An exposed leucine, on a helix surrounded by acidic side chains, marks this site on the acyl carrier protein from Nonomuraea. The design facing it is a 66-residue minibinder with two main helices. All structures and binding outcomes here are computed from modelled interfaces, not measured.

Target: MTEEFTLDQLNRIVGEDSDVLISPEQAGAAFADLGLDSLALVELAERLVDEYDVPAPEDVYRDLGTPDLVLDYVNRHLGKGRQAGDEEFACT

Starting binder: NNSSSLSPESRAIIRFIIELFEEIAIRIIFLLRREGLASSKERRRIIKKFRRIKKELVRILREALQ

Backbone model:
Amino acid sequence: MTEEFTLDQLNRIVGEDSDVLISPEQAGAAFADLGLDSLALVELAERLVDEYDVPAPEDVYRDLGTPDLVLDYVNRHLGKGRQAGDEEFACT
Amino acid sequence: NNSSSLSPESRAIIRFIIELFEEIAIRIIFLLRREGLASSKERRRIIKKFRRIKKELVRILREALQ
């Protein structure tokens, strides 16, 4: 079962370890401005791997600086499976 | 509140120490991942502990430097 990853689901994850609740108007703001530090982002990335089977290279958290970027990243991988991680060497 | 009572120098020292702590913590997490020494669930528990330690470290440093 593959579902769209939504802001509500992101808030469920983030809200387990913080008092942060992200409104739709804040989805373009930097996580740092919302009160989430680099450790929280690394934890978020680990959680996304576990729950949504999304690839999370070690430095991906640096590229996912806003909620909108996280939503886009997860939804791109959910809709296409694990395509991005396999394409560069599985051409034959 | 407490941050407004600290000198600029004290605030800079705290920020430096906290940023260094975060870098070391994240490095430890990735080392555990690379070496297969901790599962994803275990790494998340350790991250939660690092976050709690960081908050306490901020509190301790602010008290010590005010």
């Amino acid at each position: 079962m593959t579902e769209e990853f939504t802001l509500d689901q992101l808030n469920r994850i983030v809200g387990e370890d913080s008092d942060v609740l992200i409104s739709p108007e804040q989805a373009g703001a930097a996580f740092a401005d919302l009160g989430l530090d680099s450790l929280a982002l690394v934890e978020l990335a680990e959680r996304l791997v576990d729950e949504y089977d999304v690839p999370a290279p070690e430095d991906v958290y640096r590229d996912l600086g806003t909620p909108d970027l996280v939503l886009d990243y997860v939804n791109r991988h959910l809709g296409k499976g694990r395509q991005a991680g396999d394409e560069e060497f599985a051409c034959t | 509140n407490n941050s407004s009572s600290l000198s600029p120098e004290s605030r800079a020292i705290i920020r430096f120490i906290i940023e260094l702590f975060e870098e070391i913590a994240i490095r430890i997490i990735f080392l555990l991942r690379r070496e297969g020494l901790a599962s994803s669930k275990e790494r998340r528990r350790i991250i939660k502990k690092f976050r709690r330690i960081k908050k306490e470290l901020v509190r301790i440093l602010r008290e010590a430097l005010q």

That leucine is target L39. Residues belong to the binder unless marked as the target's, and each step starts from the baseline, the best design so far.

## Step 1: F30Y, R44I, K48R

F30 rests on target V42, E58 and Y61, R44 pairs with target D50 but sits near target R47, and K48 bridges to target D17 and E43. With all three substituted, what follows is better predicted binding, and this becomes the baseline.

Y30 has no steady contact, I44 lies against target E46 and R47, and R48 keeps the lysine's salt bridges. Removing charge repulsion at 44 may help, though no substitution is isolated.

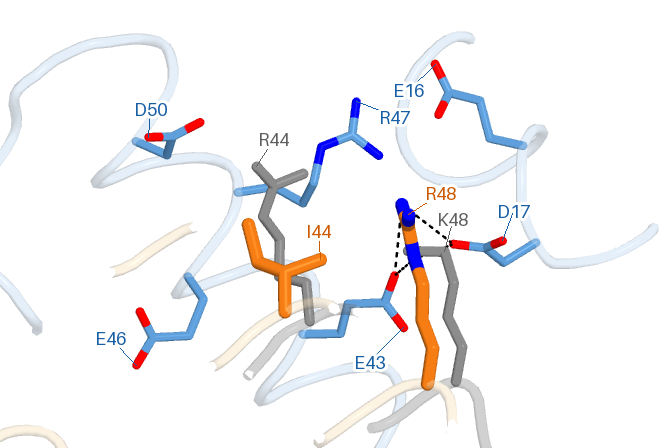
R44I and K48R near target D17, E43, E46 and R47, with old side chains gray, new ones orange and target residues blue. These views use one predicted model apiece and draw its polar contacts as dashes; the text counts only contacts that most of the models share.

## Step 2: R33K

R33 pairs with target E46 and touches target A56. The predicted affinity with lysine exceeds the baseline's, so K33 stays.

It hydrogen-bonds to the backbone of target A56, while Y30 gains a backbone hydrogen bond to target D59 and I26 reaches target Y61. The smaller side chain may let helix 1 settle better.

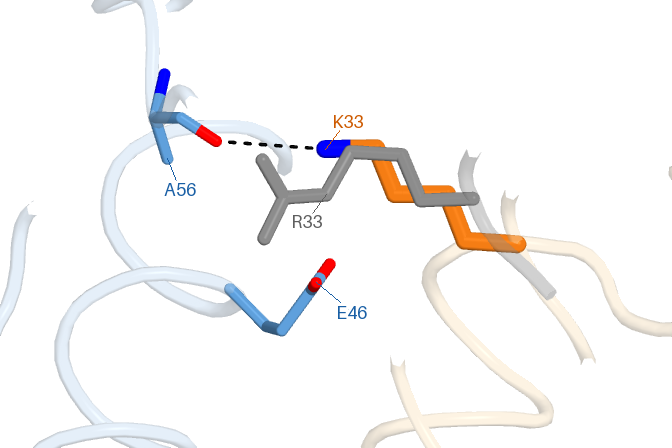
R33K beside target E46 and A56.

## Step 3: Y30R, R51I

Y30 contacts target E58, D59 and Y61, while R51 covers target L39 and A40 and pairs with target E43. The prediction for these two: a large setback, and both are dropped.

R30 finds no stable partner, and I51 touches target L39 and E43 without a salt bridge. Losing either the ring or the charge pair could explain it.

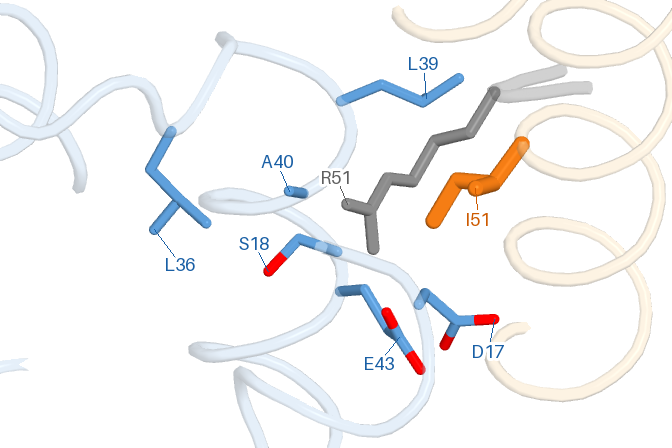
R51I among target L39, A40 and E43.

## Step 4: A25Q, K41E

A25 only grazes target L39, and K41 forms a salt bridge with target D50. Changing both sharply impairs modelled binding, so the baseline stands.

Q25 now sits against target L39, but E41 disengages. A carboxylate facing target D50 is the likely problem, although Q25 may contribute.

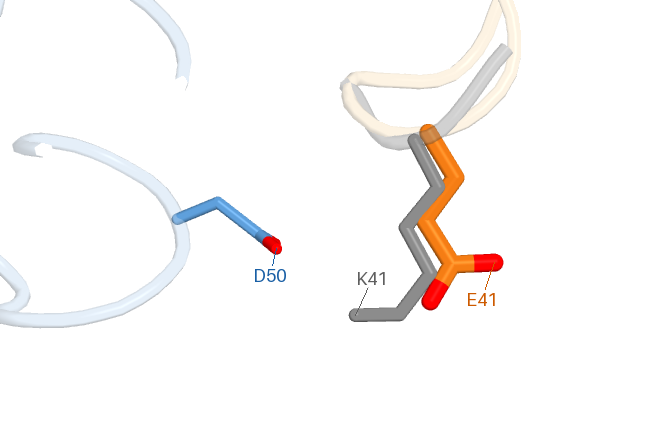
K41E opposite target D50.

## Step 5: K41M, F50L, K54Q

K41 and K54 pair with target D50 and D37 respectively, and F50 leans on target L39. Predicted affinity with these substitutions trails the baseline badly, and none is kept.

Each new side chain only brushes its old partner. Neutral residues cannot replace the salt bridges, and leucine offers less surface than phenylalanine, so the cost may be shared.

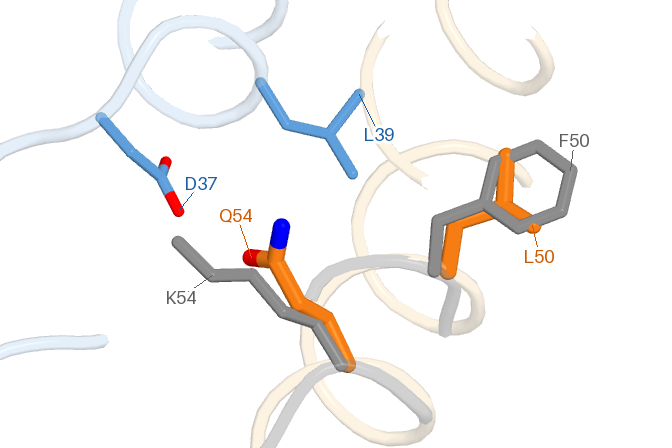
K54Q and F50L near target D37 and L39.

## Step 6: F21A, R27G

F21 hardly reaches target L39, while R27 bridges to target E58 and D59, close to target R62. The computed verdict on the pair is a large loss, leaving the baseline unchanged.

Neither replacement holds a contact. Glycine removes the salt bridges and tends to destabilize helices, and losing the F21 ring may also matter.

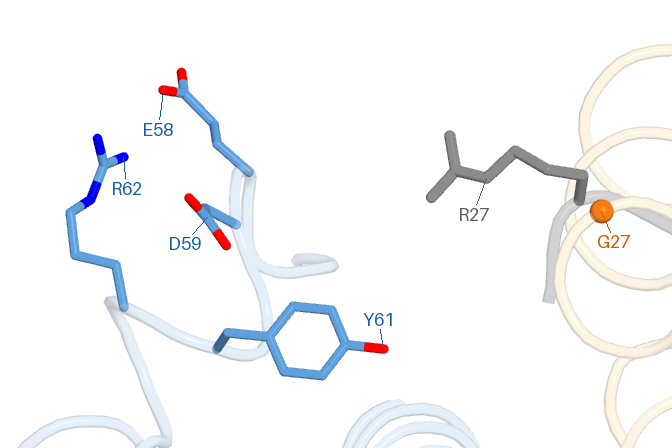
R27G near target E58, D59 and R62.

## Step 7: R48K, K55R

R48 pairs with target E16, D17 and E43, and K55 just skims target D17. The two swaps bring an enhancement in predicted binding and are carried forward.

K48 keeps the bridges to target D17 and E43, R55 has no lasting contact, and R51 gains a bridge to target D17. Lysine may leave R51 room to share that acid, but the contacts don't settle which substitution helps.

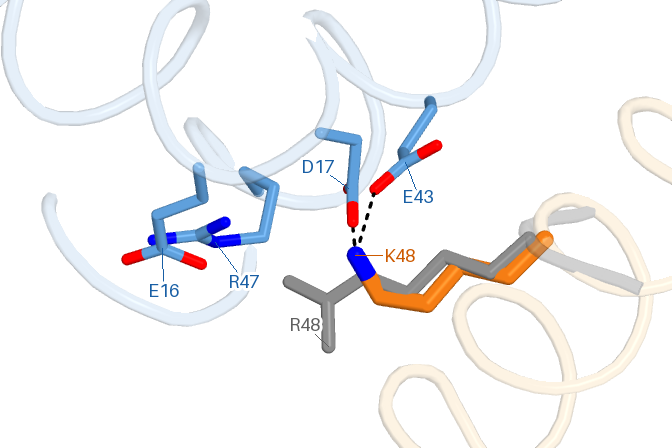
R48K beside target E16, D17, E43 and R47.

## Step 8: I26K, Y30S, I47Q

I26 lies on target S38, V42 and Y61, Y30 on target E58 and D59, and I47 on target V42, E43 and E46. Expected affinity for this variant falls far below the baseline's, and it is discarded.

No reliable bound arrangement emerges, so new contacts cannot be described. Both isoleucines cover target V42, and polar replacements plausibly dismantle the hydrophobic center.

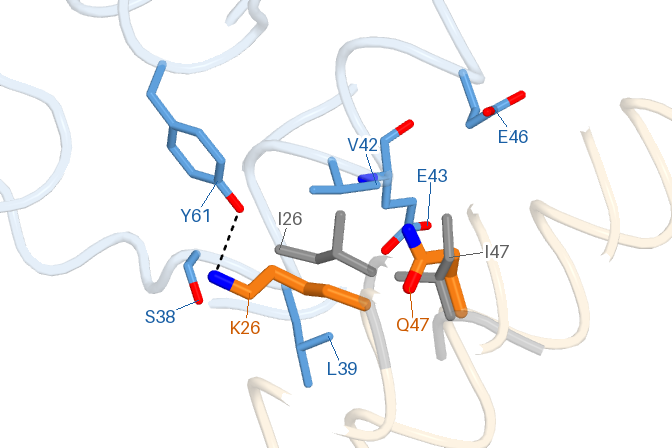
I26K and I47Q with target S38, V42, E43, E46 and Y61.

## Step 9: E23L, K33R, R51F

E23 pairs with target R62, K33 bonds to the backbone of target A56, and R51 bridges to target D17 and E43. In sum, the trio is a large predicted setback and is not retained.

L23 loses contact, R33 returns to target E46, and F51 covers target L39, A40 and E43 without any charge pairing. Reversing step 2 probably adds to the cost of the lost bridges.

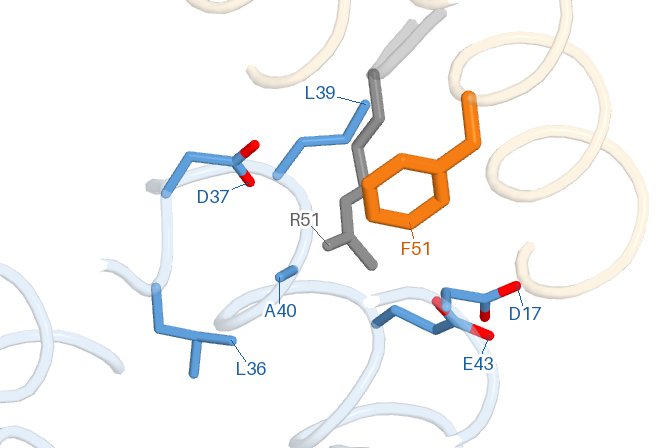
R51F near target D17, L39, A40 and E43.

## Step 10: E23W

Here only E23, the partner of target R62, changes. What follows is weaker predicted binding, so glutamate stays.

W23 makes no steady contact, and R27 loses its bridge to target D59. The acid probably helps by offsetting the positive charge of target R62 next to R27.

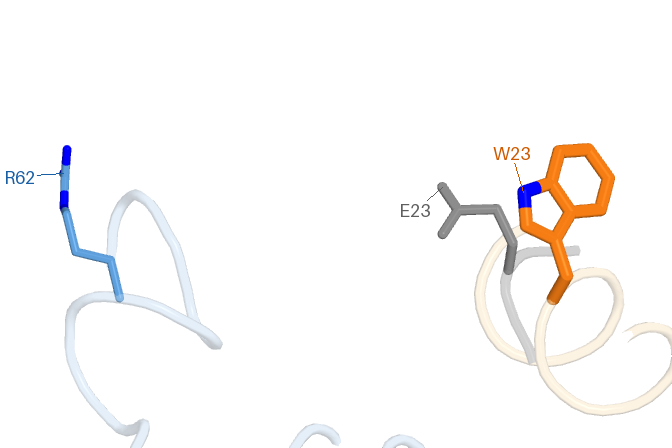
E23W opposite target R62.

## Step 11: K48Q

K48 bridges to target D17 and E43. The affinity predicted with glutamine trails that of the baseline, which is kept.

Q48 hydrogen-bonds to target E43 and avoids the repulsion from target R47. Apparently that does not repay the lost salt bridges.

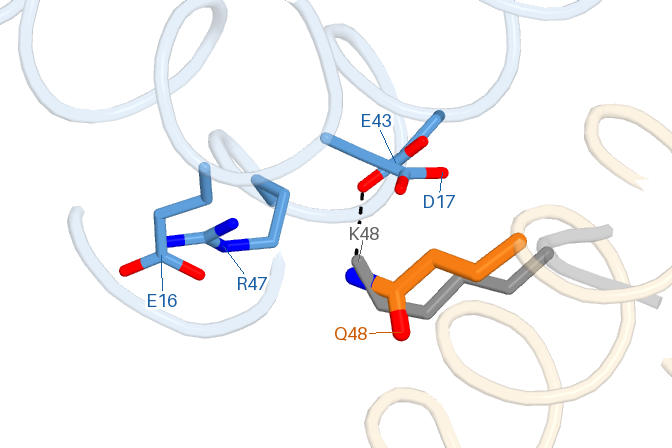
K48Q beside target D17, E43 and R47.

## Step 12: R27M, R43Y

R27 pairs with target E58 and D59, and R43 with target E46. The modelled result of replacing both is a steep decline, so the arginines remain.

M27 loses touch with the target, and Y43 meets target E46 without a salt bridge. Both acidic patches lose a positive partner, which likely explains the drop.

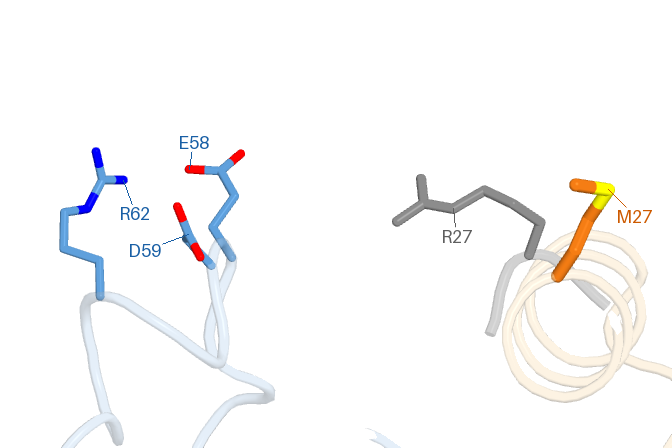
R27M near target E58, D59 and R62.

## Step 13: S3F, K48R, K54H

S3 sits in a loop without steady target contact, K48 pairs with target D17 and E43, and K54 with target D37. Changing them greatly impairs predicted binding, and the baseline holds.

F3 stays unengaged, R48 bridges to target E16 and E43, and H54 hydrogen-bonds to target D37. Mostly neutral histidine may be a poor substitute, but E23 also loses its bridge to target R62, so the cause is unclear.

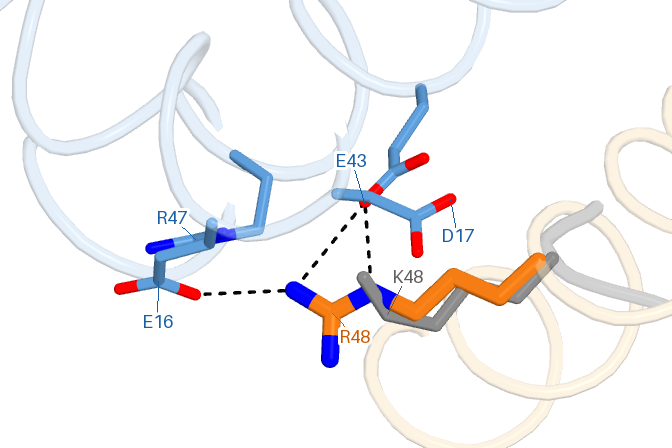
K48R among target E16, D17, E43 and R47.

## Step 14: E23A, F50V

E23 pairs with target R62, and F50 rests on target L39. Computed affinity with the smaller residues is far behind the baseline's, and neither is adopted.

A23 loses the bridge, while V50 still reaches target L39. Step 10 suggests the missing acid costs something, and thinner coverage of the leucine may add to it.

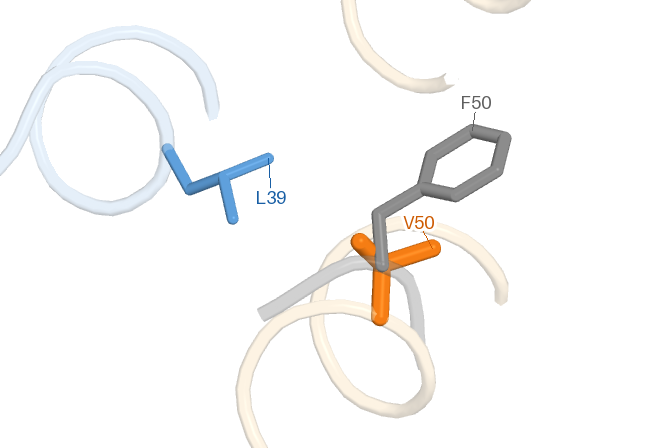
F50V against target L39.

## Step 15: I44Y

I44 lies across target E46, R47 and D50. The prediction for tyrosine: a large setback, so isoleucine stays.

Y44 touches the same residues, but S40 loses its hydrogen bonds to target E46, and R51 its bridge to target D17. The bulky ring may shift helix 2.

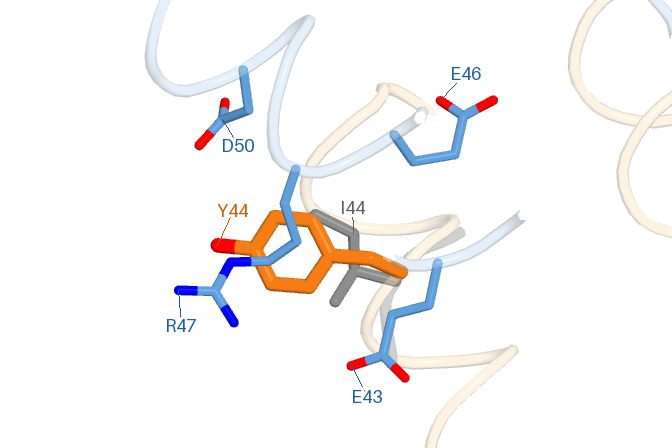
I44Y over target E46, R47 and D50.

## Step 16: K48N

Asparagine replaces the lysine that pairs with target D17 and E43. Predicted binding weakens, and K48 is retained.

N48 hydrogen-bonds to both acids, while R51 loses its bridge to target D17. Together with K48Q, this suggests that charge matters here beyond hydrogen bonding.

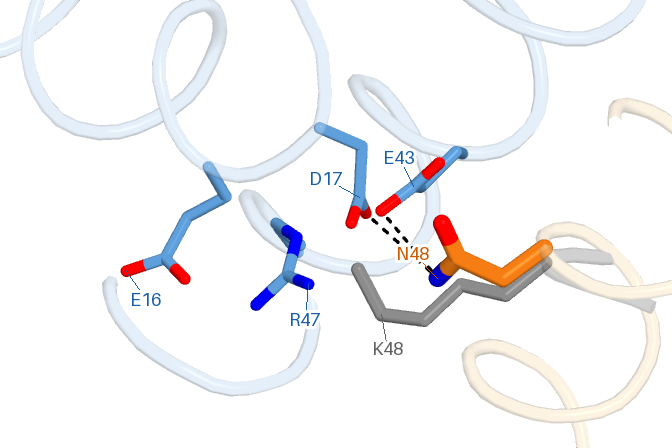
K48N beside target D17, E43 and R47.

## What the predictions favor

The best design comes from step 7. It carries F30Y, R33K, R44I and K55R, and is predicted to bind far better than the start, with a confidently modelled interface.

Final binder: NNSSSLSPESRAIIRFIIELFEEIAIRIIYLLKREGLASSKERIRIIKKFRRIKRELVRILREALQ

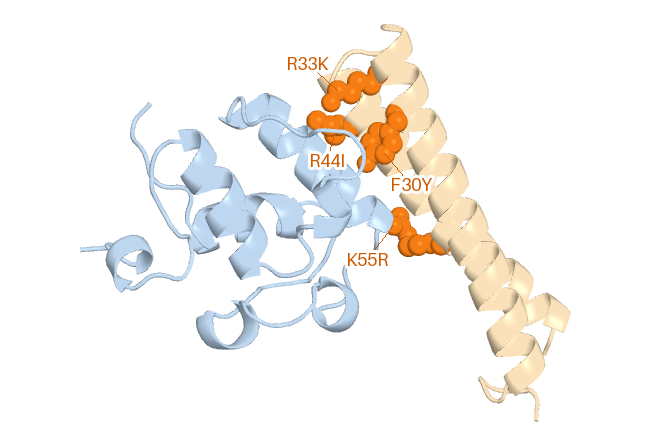
The final complex, with the target pale blue, the binder pale orange and side chains that differ from the start as orange spheres.

The predictions favor a hydrophobic center, with I26 and I47 over target V42 and F50 on target L39. Around it, they favor positive side chains facing acids: R27 at target E58 and D59, K41 at target D50, R43 at target E46, K48 and R51 at target D17 and E43, and K54 at target D37. Most of this, like the value of Y30 beside target D59, is inferred from combined substitutions.

Single substitutions give firmer preferences: glutamate over tryptophan at 23, facing target R62, lysine over arginine at 33, isoleucine over tyrosine at 44, and lysine over neutral amides at 48. The predictions argue against making the center polar, neutralizing or reversing the paired charges around it, and adding aromatic bulk at 44.